Student: The target is an ASCH domain-containing protein from Pseudomonas, or possibly one domain of it: MVAFNFMARFAPSVEDGTKRQTIRAAGKRRPPRRGEQLQLYTGMRTRNCRLLRTAPCKAVYPIAMDLAARRVRVQTGDVMGELDAEEVNHLAQADGFATAADFFEYFAATHGQTFAGHLIEWEV

The starting design is a 66-residue minibinder: DDDEADRRAFNEILRDLRRFVRSMGRTLEDFLERPADFSPIAVRIYVKELRKTSGGRRLLERYGIR

How does it sit?

Tutor: Every structure and binding effect here is a prediction; none comes from measurement. The binder's first helix lies by the target's R34, Y61, G77 and D78, with its R19 forming a salt bridge to D78. Its loop residue S39 reaches the target's Y61 and E121. Its third helix lays I41, A42, I45 and Y46 across strands bearing the target's Y61, V74, T76 and V79, while R44 and K48 meet the target's helical E87.

Student: The binder's P40, in the third helix, has no lasting contact with the target. Is the prediction for P40W a gain, a loss or no change?

Tutor: A large gain. W40 rests against the target's E87, H90 and L91, and the binder's I41 and A42 pick up the target's Y61 and T76, respectively. The broad indole ring probably covers a helical surface that proline cannot reach. P40W is carried forward, and each mutant builds on, and is compared with, the best design so far.

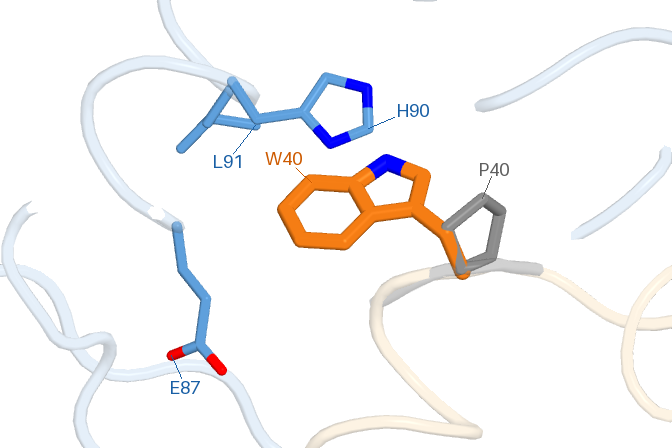
P40W beside the target's E87, H90 and L91, with the old side chain gray, the new one orange and target residues blue. In every panel, a dashed line is a polar contact in that particular model; a bond that most other predictions lack is treated as absent in the text.

Student: The binder's loop residue D37 also lacks a steady contact. Is D37E predicted to be neutral for binding?

Tutor: Yes, neutral. The longer acid only grazes the target's K58, probably too loosely for the opposite charges to matter. D37 stays.

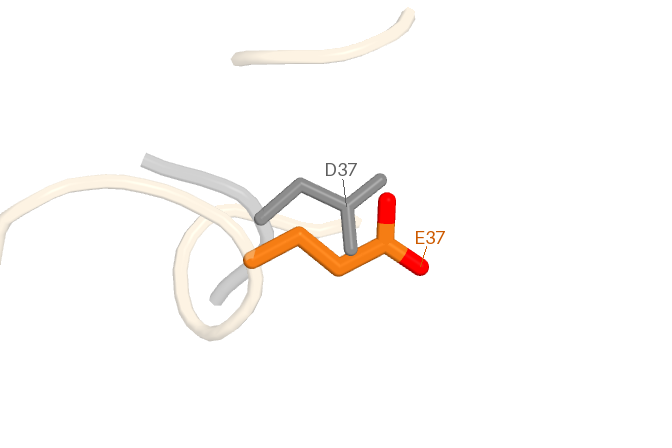
D37E, with no target residue near enough to draw.

Student: The binder's S23, in the first helix, just brushes the target's R34. Is S23R a predicted upgrade?

Tutor: No, more of a sidegrade, so S23 remains. Arginine also only skims R34, which suggests the two positive charges can avoid each other.

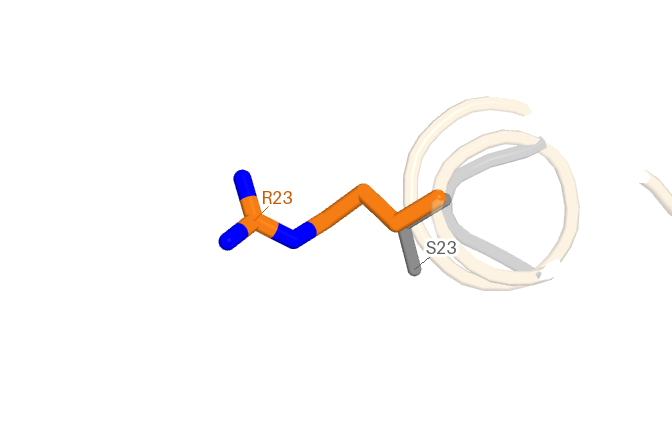
S23R, with no target residue within drawing range.

Student: The binder's S39 lies against the target's Y61 and hydrogen-bonds to its E121. Which label fits the prediction for S39G: beneficial, detrimental or neutral?

Tutor: Detrimental, by a wide margin, so serine stays. G39 has only glancing contact with the target's K58, Y61 and E121, and the binder's F20 loses Y61 too. Removing the hydroxyl probably costs an anchor, and glycine may also loosen the loop leading into the third helix.

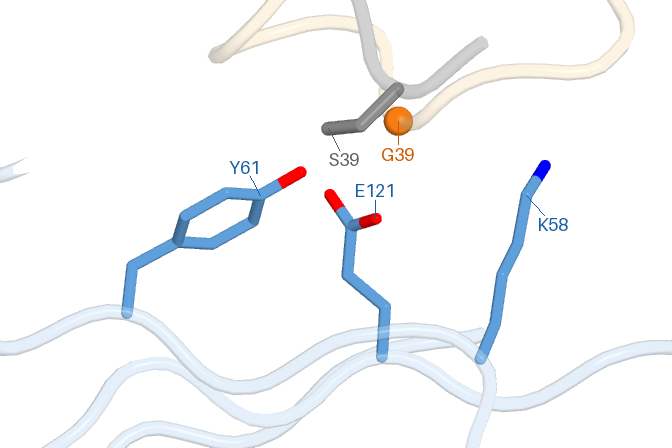
S39G with the target's K58, Y61 and E121.

Student: In the first helix, the binder's D16 touches the target's D78 and hydrogen-bonds to its backbone, placing two negative charges close together. Tell me if D16K compromises predicted binding.

Tutor: It doesn't; it plainly strengthens it in the model. K16 lies along the target's D78 and V79. The binder's F20 gains the target's T76, while its A42 loses Y61. No new salt bridge appears, so the likely benefit is relief of repulsion, plus packing by lysine's hydrocarbon stem. D16K joins P40W in the best design so far.

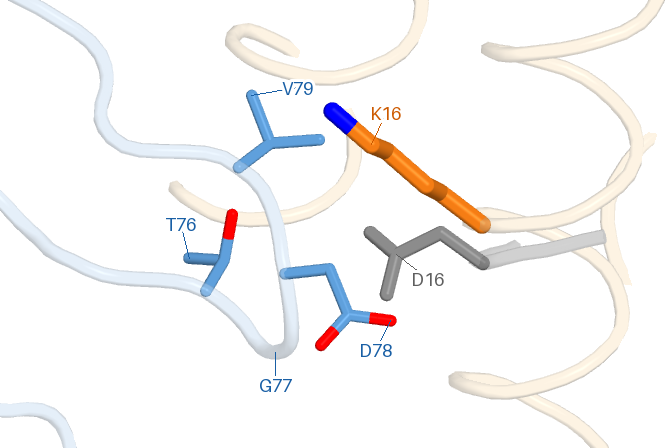
D16K with the target's T76, G77, D78 and V79.

Student: The binder's R44, in the third helix, forms a salt bridge with the target's E87. Does R44K tend to improve or spoil predicted binding?

Tutor: It seems to do neither. K44 pairs with the target's E86 instead and leans on E87, which the binder's W40 no longer touches. One salt bridge apparently substitutes for another. R44 is retained.

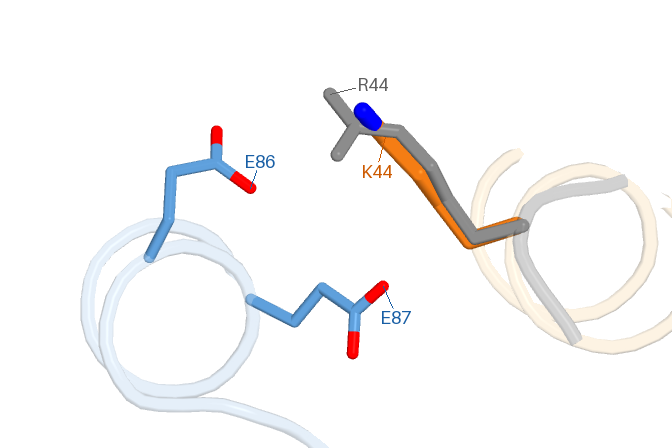
R44K with the target's E86 and E87.

Student: Further along, the binder's Y46 touches the target's T76 and V79 and hydrogen-bonds to the T76 backbone. Gain, loss or no change in the model from Y46W?

Tutor: No real change, so it isn't adopted. W46 touches both residues and also hydrogen-bonds to T76. The binder's F20 gains the target's G77, while its K16 loses V79. The larger ring seems to do much the same job.

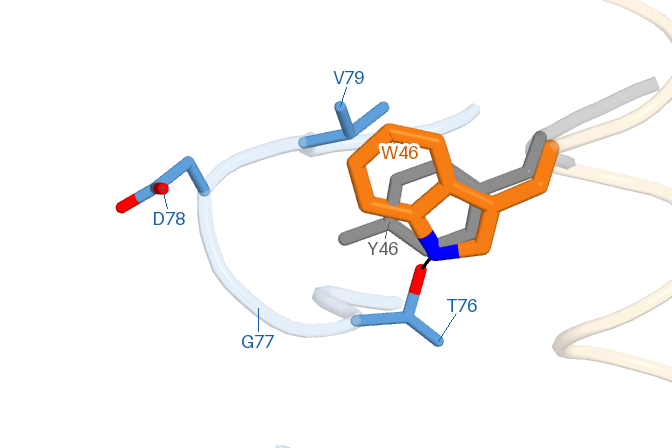
Y46W with the target's T76, G77, D78 and V79.

Student: The binder's I13, in the first helix, grazes the target's V79. Is I13V expected to be neutral?

Tutor: Yes, neutral, and I13 stays. The shorter valine has no steady contact, while the binder's K48 settles against the target's E87. The lost touch was probably too faint to matter.

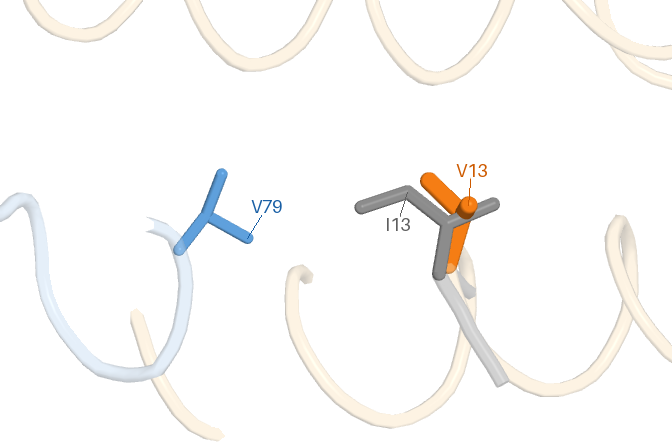
I13V with the target's V79.

Student: In the same helix, the binder's M24 rests on the target's R34. Is M24Q an upgrade in the predictions?

Tutor: No, it comes out about level, so M24 stays. Glutamine rests on R34 as well, suggesting that a polar side chain of similar length serves equally here.

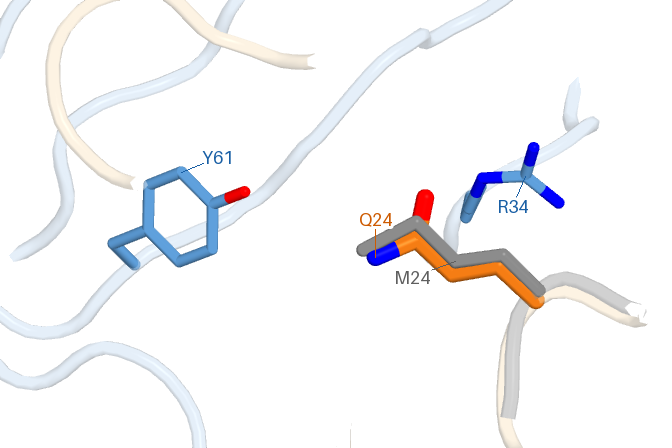
M24Q with the target's R34 and Y61.

Student: The binder's D37 now brushes the target's K58. Choose a predicted label for D37L: beneficial, detrimental or neutral.

Tutor: Neutral, and it isn't kept. Leucine brushes K58 too, and the binder's S39 adds a hydrogen bond to the target's Y61. With both acids and leucine faring alike, position 37 looks peripheral.

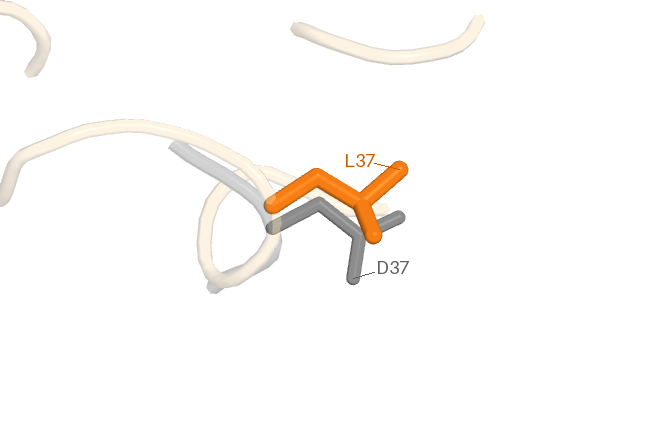
D37L, with no target residue close enough to show.

Student: The binder's E49, in the third helix, leans on the target's V79. Tell me if E49A compromises modelled binding.

Tutor: No, predicted binding is intact, though no better, so E49 remains. Alanine loses the contact, which presumably contributes little.

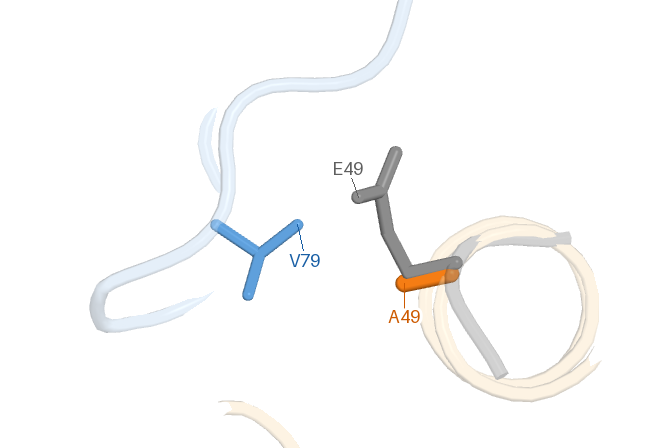
E49A with the target's V79.

Student: The binder's L14, in the first helix, makes no consistent target contact. Does L14M improve or spoil expected binding?

Tutor: Apparently neither. Methionine makes no consistent contact either, as one might expect of a conservative substitution off the interface. L14 stays.

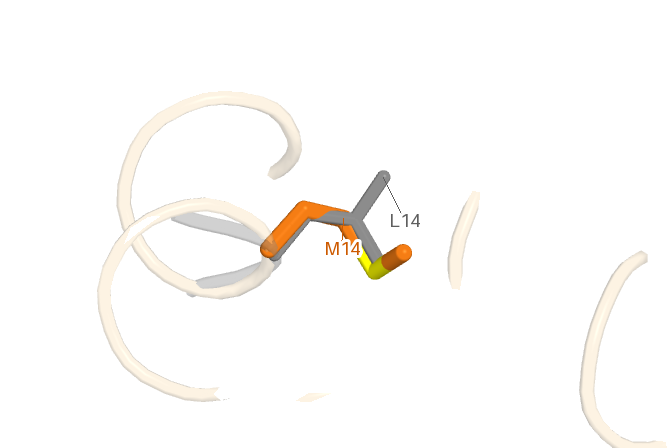
L14M, with no target residue near enough to appear.

Student: Back to the binder's Y46, with its packing on the target's T76 and V79 and its hydrogen bond to the T76 backbone. Does Y46F bring a predicted gain, loss or no change?

Tutor: Essentially no change, and Y46 stays. Phenylalanine gives up the hydrogen bond but keeps the packing. Since all three aromatics fare alike, that bond looks dispensable.

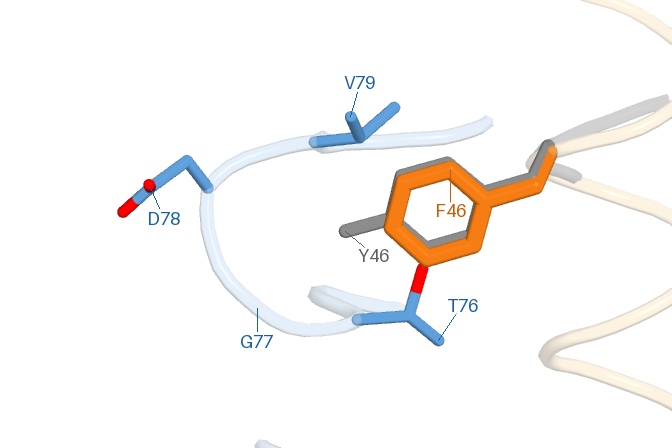
Y46F with the target's T76, G77, D78 and V79.

Student: The binder's S23 now has a backbone hydrogen bond with the target's R34. Is S23Y neutral as far as computed binding goes?

Tutor: Yes, neutral, so it is set aside. Tyrosine only skims R34, and the binder's M24 loses its contact there. This edge of the interface probably carries little weight.

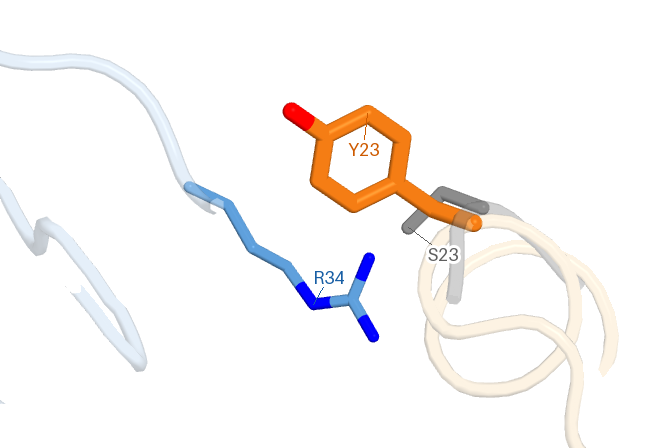
S23Y with the target's R34.

Student: The binder's I45, in the third helix, sits against the target's V74, V79 and G81. Is I45K a predicted upgrade?

Tutor: No, a large downgrade, so I45 stays. K45 keeps G81, hydrogen-bonds to the target's E82 backbone and forms a salt bridge with its E87, but loses both valines. The binder's K48 trades its bond to the E82 backbone for a salt bridge with the target's D84, and its K16 loses V79. The new polar contacts probably cannot repay the loss of a branched hydrophobic side chain on a nonpolar patch.

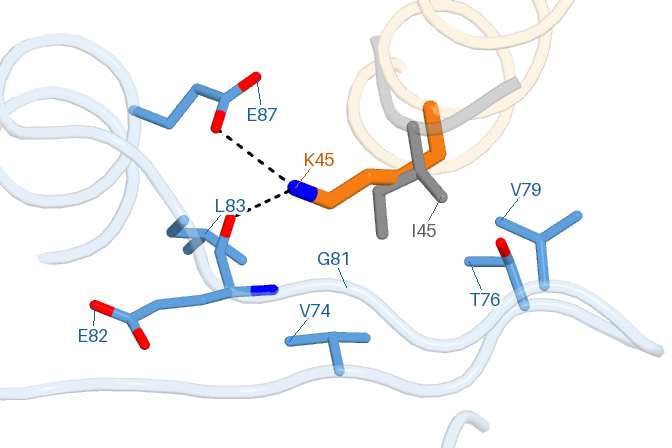
I45K with the target's V74, T76, V79, G81, E82, L83 and E87.

Student: Take the binder's S23 again, with its backbone hydrogen bond to the target's R34. Is S23V predicted to be beneficial, detrimental or neutral?

Tutor: Neutral, and serine remains. Valine preserves the backbone bond. With arginine and tyrosine also neutral, the side chain here seems to matter little.

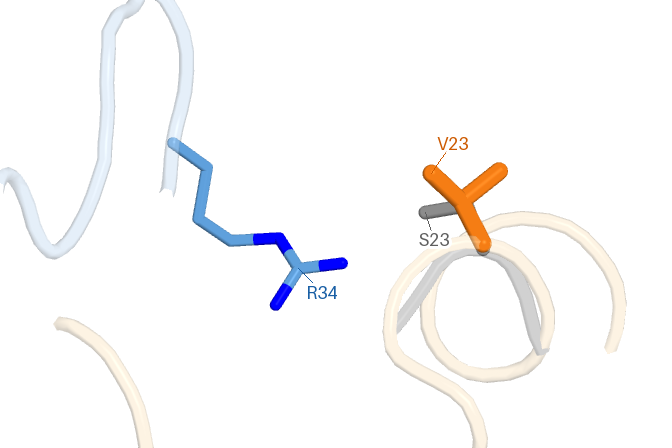
S23V with the target's R34.

Student: Which design is best overall?

Tutor: The one carrying D16K/P40W, predicted to bind far better than the start, with a confidently modelled interface: DDDEADRRAFNEILRKLRRFVRSMGRTLEDFLERPADFSWIAVRIYVKELRKTSGGRRLLERYGIR

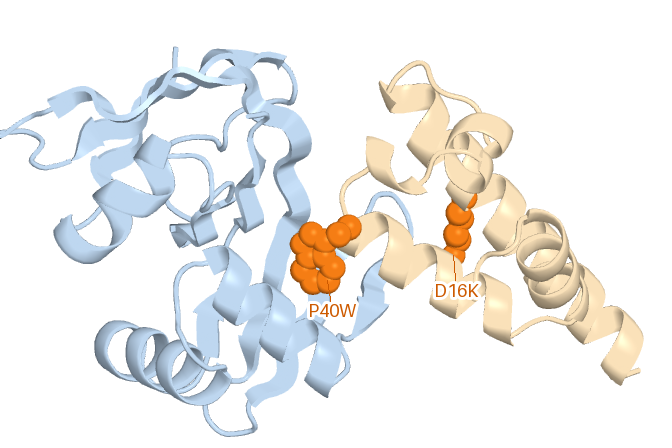
The whole final complex, with the target pale blue, the binder pale orange and side chains that differ from the start as orange spheres.

Student: So what does this target want from a binder?

Tutor: The predictions favor a large aromatic at binder position 40, against the target's E87, H90 and L91; a branched hydrophobe at 45, on its V74 and V79; and serine at 39, by its Y61 and E121. Beside the target's acidic D78, they prefer lysine to aspartate at binder position 16.

The binder's R19, F20, I41, A42 and K48 also make contacts, but no substitution tests them. Its position 44 accepts either arginine or lysine, 46 accepts any of the three aromatics, and 13, 14, 23, 24, 37 and 49 tolerate the substitutions tried.

The predictions argue against an acid next to the target's D78, glycine at binder position 39, and a charge at binder position 45, even one that gains a salt bridge.